Mutating a minibinder against a phage protein

Our target is a phage protein of the HK97 gp10 family from Ruminococcus, possibly a single domain of it.

Target sequence: MKSVEIDVSKLAKQVADDLKEYSEETAKIVDGCIDEVADQCVEKLKTTSPRRTGKYAESWKAETVYAKSGNKRVIVRNKKYYYLTHLLEYGHAKKGGKGRVKAFVHIKPVEEYAQKALPELIETRLKK

Starting binder sequence: MSLKKKLKKFFKKEFPDGDSPEDAGLDPVDVVQSEEGRKALKKAGKKNYKKFLKKAEKILKEE

The predicted pose of the binder on its target:
């Protein structure tokens, strides 16, 4: 079972594939947009996440997995509670057919925001 | 001591920073007893995963 994360660079790849020219200068602009949207995702996740102690909601982090010109990968993940993200987002079964723990959807809306925000930001920055 | 309290102690011991399913509003008993929860814990507790699950299962059997 994999933790639920937001791969901001994967979202950017869809936009980048639509560009007719992908120069080194364009790649730097896209990389900057990835960082900005990733930071926005972290802040939004702090507000959308379930809270009991607040520790889960405060544990979101944008991590740069690798960075090369035109090939940067940034993941937004929950550092301390990565093992709970799937159980929370989708819910999980209870023992012995006693029903399910209800899903607490909090990651999907932020990913959907990023899907819209990232192309808009890239377009703005490329227009100058 | 209740099953929930016993599991909370074992989570606190396995995750020294006090990380627990309860921090996000999940019941530790439900997590340990679910197939999905056990798979998630397996990935989280790489060094001591097998020992952790055996102890949790033993606590669950004593109920």
């Amino acid at each position: 079972m994999k933790s639920v994360e937001i791969d901001v660079s994967k979202l950017a790849k869809q936009v980048a594939d639509d560009l007719k020219e992908y120069s080194e200068e364009t790649a730097k602009i896209v990389d900057g947009c990835i960082d900005e949207v990733a930071d926005q995702c972290v802040e939004k996740l702090k507000t959308t996440s379930p809270r009991r102690t607040g520790k889960y909601a405060e544990s979101w982090k944008a991590e740069t997995v690798y960075a090369k010109s035109g090939n940067k990968r940034v993941i937004v993940r929950n550092k301390k509670y990565y093992y709970l993200t799937h159980l929370l987002e989708y819910g999980h079964a209870k023992k012995g057919g006693k029903g399910r723990v209800k899903a607490f959807v909090h990651i999907k809306p932020v990913e959907e925001y990023a899907q819209k925000a990232l192309p808009e930001l890239i377009e703005t920055r490329l227009k100058k | 001591m209740s099953l929930k309290k016993k599991l909370k102690k074992f989570f606190k011991k396995e995750f020294p920073d006090g990380d627990s399913p309860e921090d996000a509003g999940l019941d530790p008993v439900d997590v340990v007893q679910s197939e999905e929860g056990r798979k998630a814990l397996k990935k989280a507790g790489k060094k001591n995963y097998k020992k952790f699950l055996k102890k949790a299962e033993k606590i669950l059997k004593e109920e």

Every structure and binding outcome here is a computer prediction, not a measurement.

We begin with D23P, which ranks far lower than the starting design. The binder's D23 sits in a loop, hydrogen bonding to the target's T53 and Y81 and lying against its K55. Proline cannot make those side-chain bonds and restricts the backbone, which may be why no reliable complex emerges.

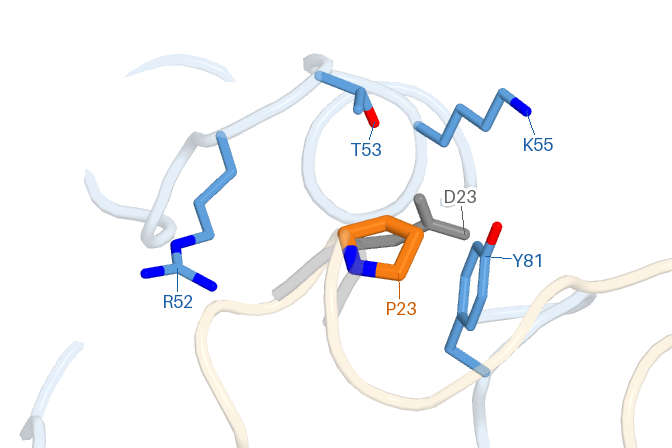
D23P near the target's R52, T53, K55 and Y81, with the old side chain gray, the new one orange and target residues blue. The close-ups each come from a single predicted structure, whose polar contacts are dashed; the description keeps to bonds found in a majority of the models.

E36Y is disfavored by the calculation. From the binder's third helix, E36 touches the target's M1 and H92, hydrogen bonds to the backbone of A93 and forms a salt bridge with R100. Tyrosine is bulky and uncharged, probably a poor substitute in this polar spot, and the mutant's placement is uncertain.

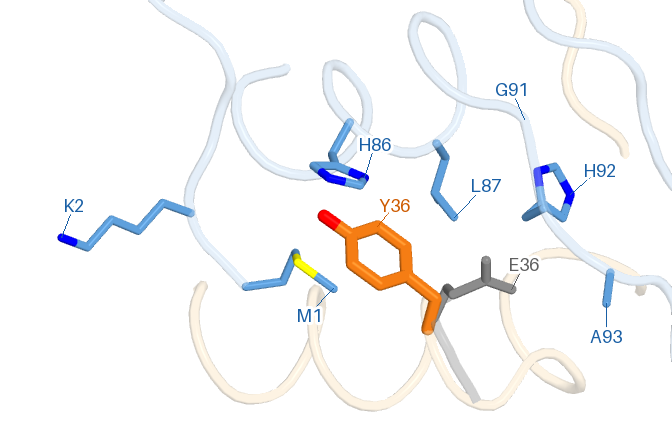
E36Y with the target's M1, H92 and A93 among its neighbors.

Back in the loop, P21N is predicted to destabilize the complex greatly. P21 rests against the target's L84, whereas the mutant finds no dependable position. Proline plausibly supplies both a nonpolar surface and a rigid turn, and asparagine offers neither.

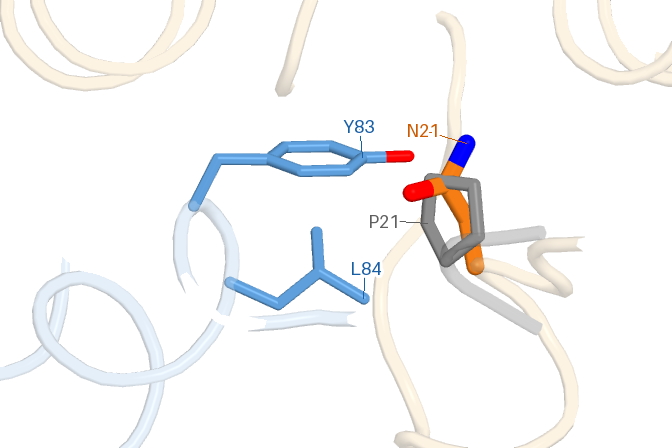
P21N beside the target's Y83 and L84.

P21N+A24S+L41I also ranks far lower. Besides the proline, it replaces the binder's A24, tucked against the target's Y56 and L88, and L41, which meets the target's Y83. The model cannot place it with confidence, but since P21N did that alone, we learn little about the other two mutations.

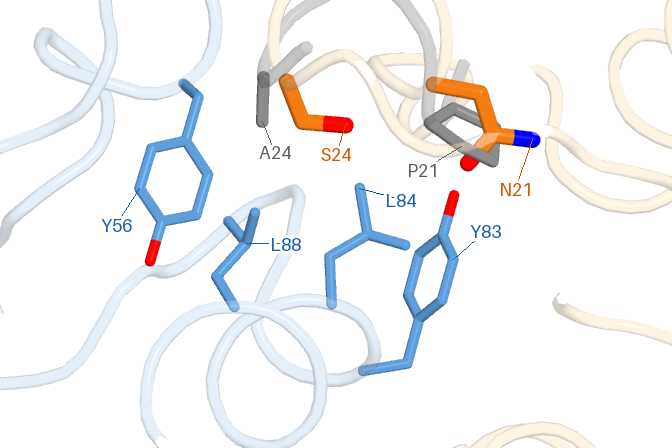
A24S and P21N with the target's Y56, Y83, L84 and L88.

The calculation disfavors L41T. In the third helix, leucine reaches the ring of the target's Y83. Threonine is shorter, more polar and less comfortable in a helix, and any of these could account for the uncertain complex.

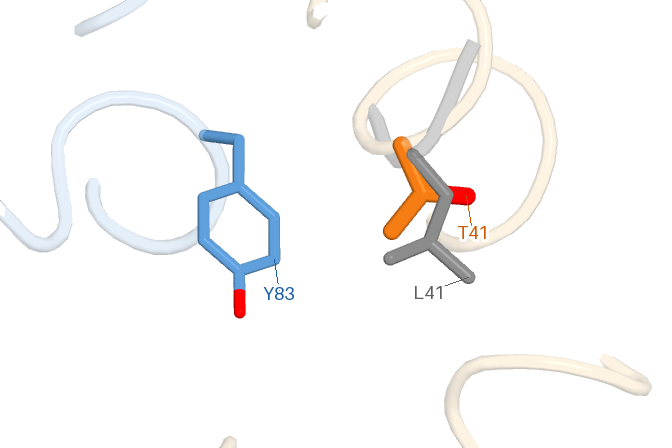
L41T next to the target's Y83.

S34R ranks much lower, with no trustworthy binding position. The binder's S34, in the loop before the third helix, only grazes the target's H92 and A93. So little contact explains little, though a long, positive arginine may be unwelcome near the target's R100.

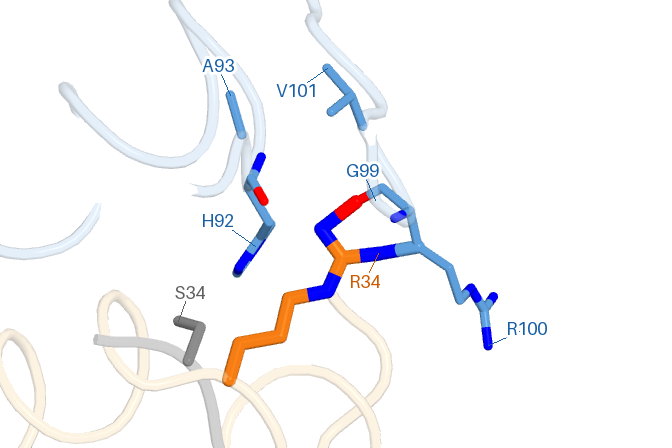
S34R near the target's H92, A93, R100 and V101.

S20D+L26K+E36L is strongly disfavored. In the binder, S20 only skims the target, but L26 nestles against the target's L84, L87 and L88. This mutant puts a charge on that greasy patch and removes the polar bonds of E36. Both look costly, but with no reliable complex we cannot divide the blame.

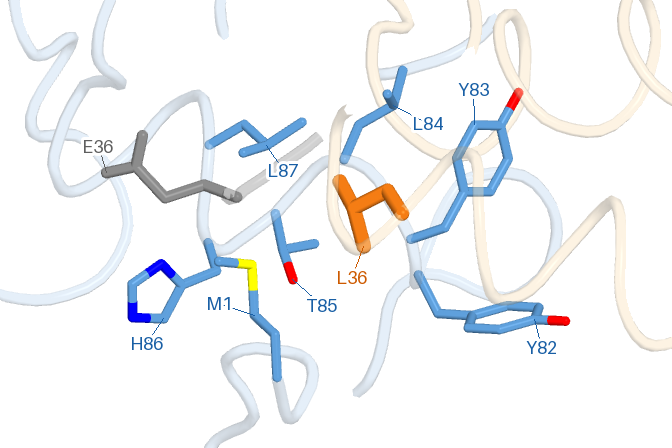
E36L laid onto the earlier design's pose, near the target's M1 and Y82 through L87.

With A44P, the ranking is essentially unchanged. In the third helix, A44 makes a backbone hydrogen bond to the target's Y82 and touches Y83, while proline just brushes Y82. New hydrogen bonds, from the binder's D19 to the target's Y83 and from S34 to the target's A93, may compensate. We keep alanine.

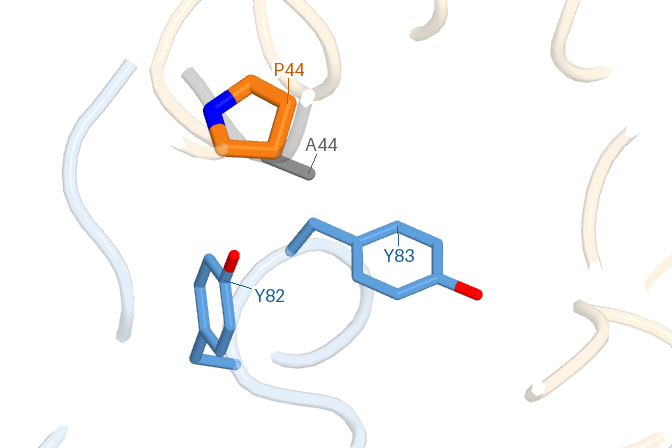
A44P beside the target's Y82 and Y83.

The calculation is likewise indifferent to D30Q. Aspartate, in the second helix, lies against the target's K94, and glutamine makes only glancing contact with the target's H92, K94 and V101. The charge seems dispensable, but the starting design remains the best design so far.

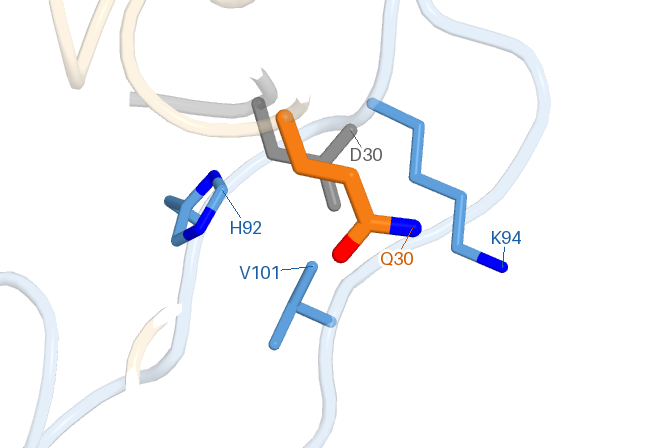
D30Q with the target's H92, K94 and V101.

G18W+D19L+L41Y is predicted to be strongly destabilizing. The binder's G18 scarcely meets the target's K55, D19 touches the target's K80 and hydrogen bonds to Y81, and L41 leans on Y83. Two large rings and a lost polar group arrive together, so the uncertain complex has no single identifiable cause.

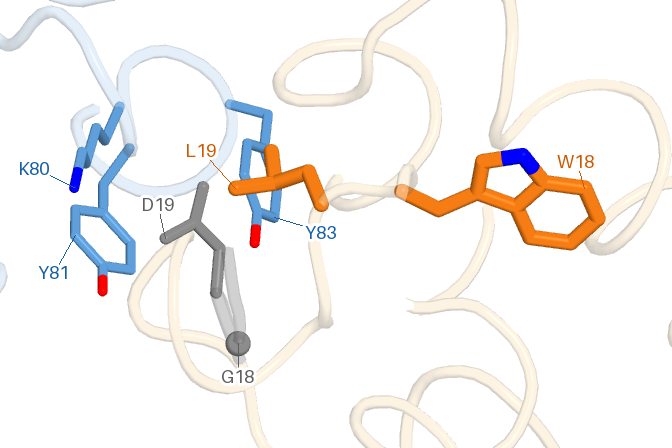
D19L and G18W laid onto the earlier design's pose, near the target's K80, Y81 and Y83.

L26S ranks far lower. Here the loop leucine that covers the target's L84, L87 and L88 is changed alone, and the model no longer settles on a complex. Like the earlier lysine, serine is polar, which suggests that this patch needs a hydrophobic partner.

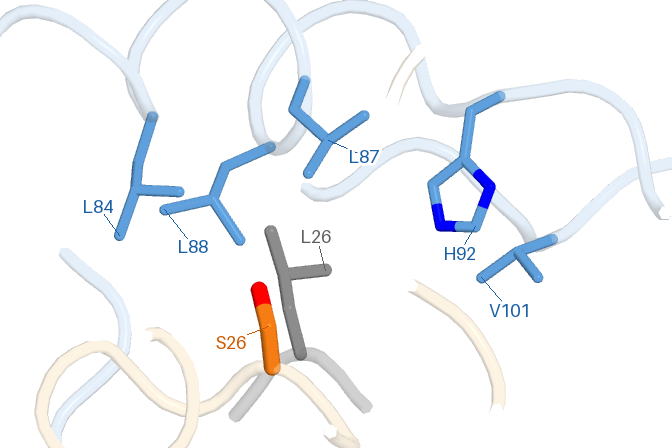
L26S facing the target's L84, L87 and L88.

F15D is favored by the calculation and becomes the best design so far. The loop phenylalanine lay against the target's Y83, yet aspartate makes no lasting contact. Instead, the binder's Y49 meets and hydrogen bonds to Y83, and its E63 forms a salt bridge with the target's K95, while L41, K43 and A44 each lose a contact. The benefit may come from this rearrangement.

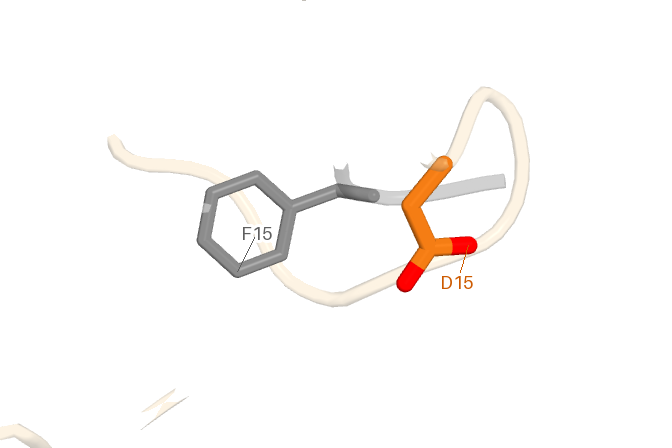
F15D with the old binder laid onto the new pose and no target residue close enough to draw.

On that background, D15M+K43F+A44R is predicted to stabilize the complex further. Methionine restores contact with the target's Y83. In the third helix, K43 offered a hydrogen bond to the backbone of the target's M1, whereas phenylalanine spreads across M1, K2, S3, Y82 and Y83. Arginine lies along both tyrosines, where alanine leaned only on Y83. The binder's D19 also switches its hydrogen bond from the target's Y81 to Y83, and Y49 lets go. Fuller coverage of the rings probably helps, though no mutation is isolated. All three carry forward.

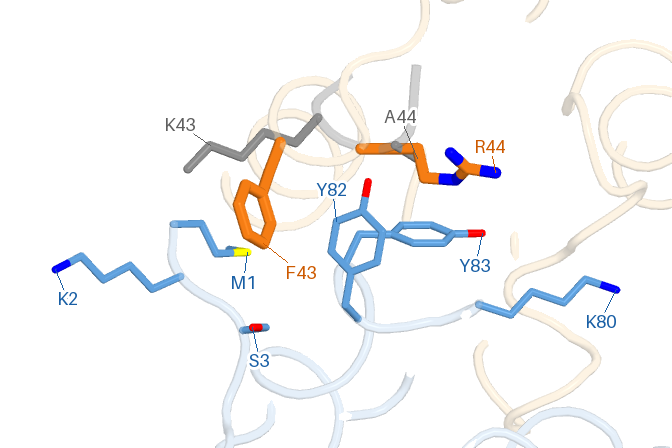
K43F and A44R with the target's M1, K2, S3, K80, Y82 and Y83.

D19I+D23E+R44V ranks far below this new best design. Isoleucine cannot keep D19's hydrogen bond to the target's Y83, glutamate lengthens the side chain that bonded to T53 and Y81, and valine has less reach along the tyrosines. Any of these might explain why the binder's position becomes uncertain.

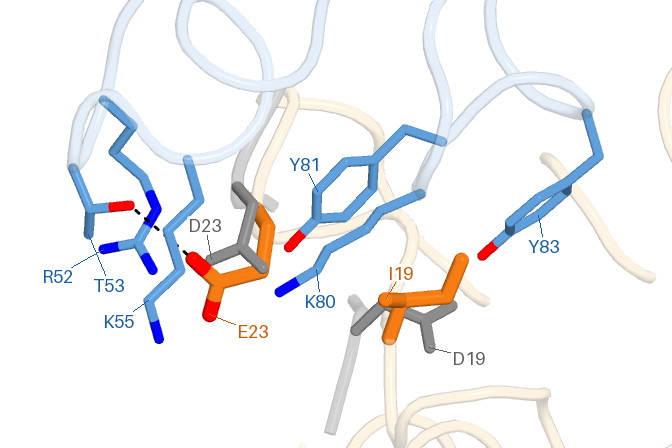
D23E and D19I near the target's R52, T53, K55, K80, Y81 and Y83.

The calculation strongly disfavors E36S and yields no reliable complex. In the best design so far, E36 still touches the target's H92 and bonds to the backbone of A93. Serine is polar but short. Taken with tyrosine and leucine, it suggests that this site wants glutamate's reach and charge together.

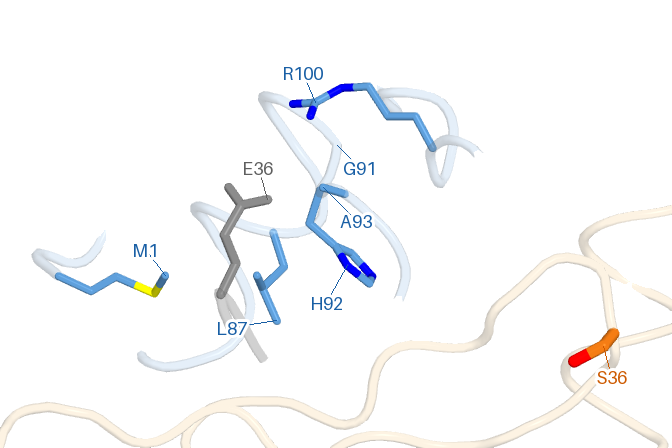
E36S laid onto the earlier design's pose, near the target's M1, H92, A93 and R100.

K12R+Q33R+A40R is predicted to destabilize the complex substantially. Binder position 12 stays positive near the target's K55, and position 33 stays against K95. At position 40, alanine touched the target's M1 and L87, while arginine meets Y83, H86 and L87. The binder's S34 loses its hold on the target's H92 and K94. Crowding or added positive charge could be responsible.

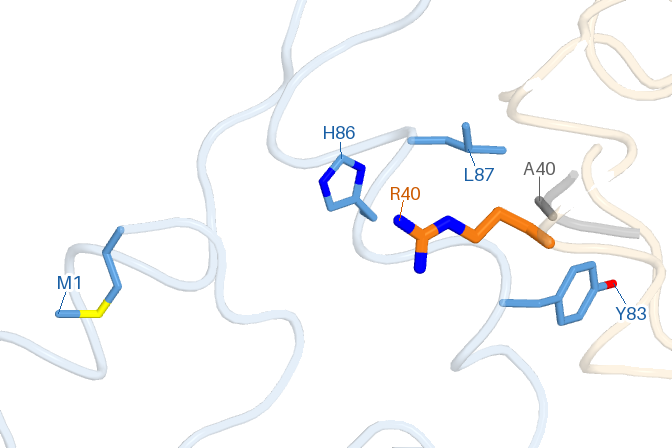
A40R among the target's M1, Y83, H86 and L87.

D19L, now alone, ranks lower. Leucine still touches the target's K80 and Y81 but gives up the contact and hydrogen bond with Y83, and the binder's D17 slips off K80. A polar group appears useful here, consistent with both earlier mutants that made this position hydrophobic.

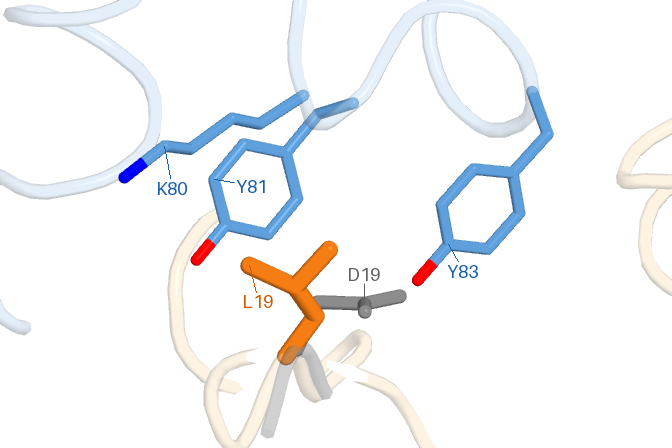
D19L beside the target's K80, Y81 and Y83.

D17N+F43E+R44A is disfavored. Asparagine stays against the target's K80 but lacks D17's backbone hydrogen bond. Of phenylalanine's broad footprint, glutamate retains only the target's M1. Alanine touches the target's Y83 and regains a backbone bond to Y82. Reduced tyrosine coverage is a reasonable explanation, although the three effects are entangled.

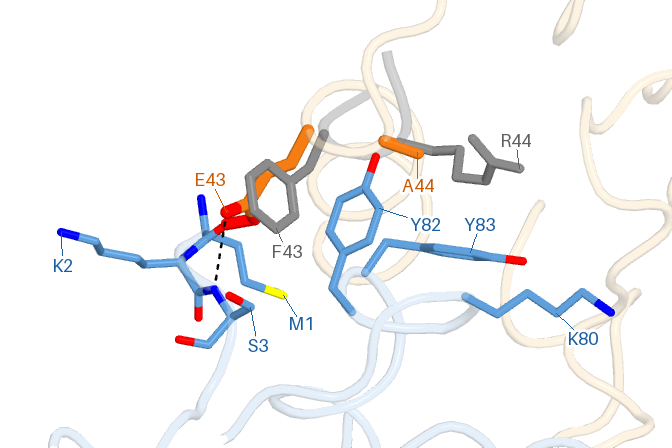
F43E and R44A with the target's M1, K2, S3, K80, Y82 and Y83.

G45K ranks higher, and we keep it. Neither glycine nor lysine has a stable contact with the target. Elsewhere, the binder's V31 regains the target's L87, while its K4 comes near the like-charged R52. The contacts do not clearly explain the gain; perhaps lysine steadies the third helix, as it suits helices better than glycine does.

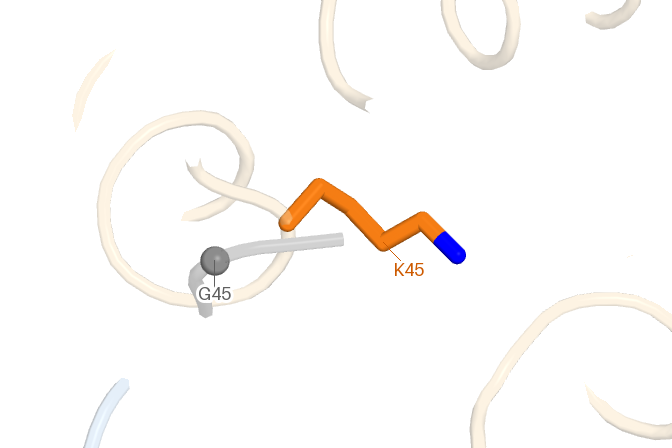
G45K, with no target residue close enough to draw.

The best design overall therefore carries F15M+K43F+A44R+G45K. It ranks far higher than the start, and its interface is predicted with confidence.

Final binder sequence: MSLKKKLKKFFKKEMPDGDSPEDAGLDPVDVVQSEEGRKALKFRKKKNYKKFLKKAEKILKEE

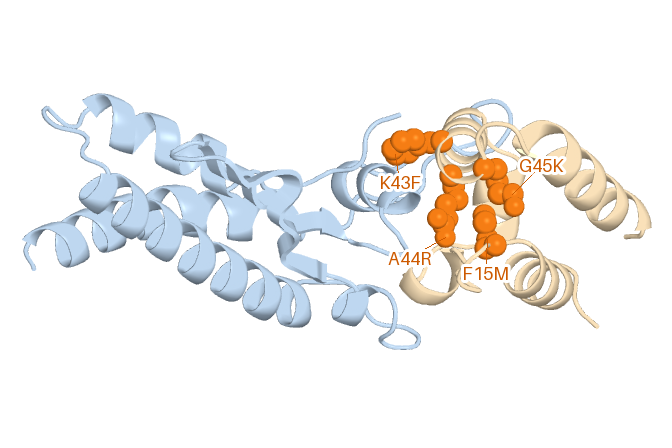
The final complex, with the target pale blue, the binder pale orange and side chains that differ from the start as orange spheres.

So what does this target want? The predictions favor nonpolar cover for its L84, L87 and L88, supplied by the binder's P21 and L26, with A24, V31 and A40 alongside. They favor surrounding the target's Y82 and Y83 with sizable side chains: leucine at binder position 41, and M15, F43 and R44 as a group. Just beyond these, lysine is preferred to glycine at position 45.

Around that core, the calculation favors three acidic binder residues: D19 for the target's Y83, D23 for its T53 and Y81, and E36 for its A93 backbone and R100. It tolerates glutamine at position 30. The predictions argue against polar residues at 21 or 26, threonine at 41, hydrophobic replacements at 19, and giving up D23 or E36. They also warn against arginine at 34, and against adding arginines together at 12, 33 and 40.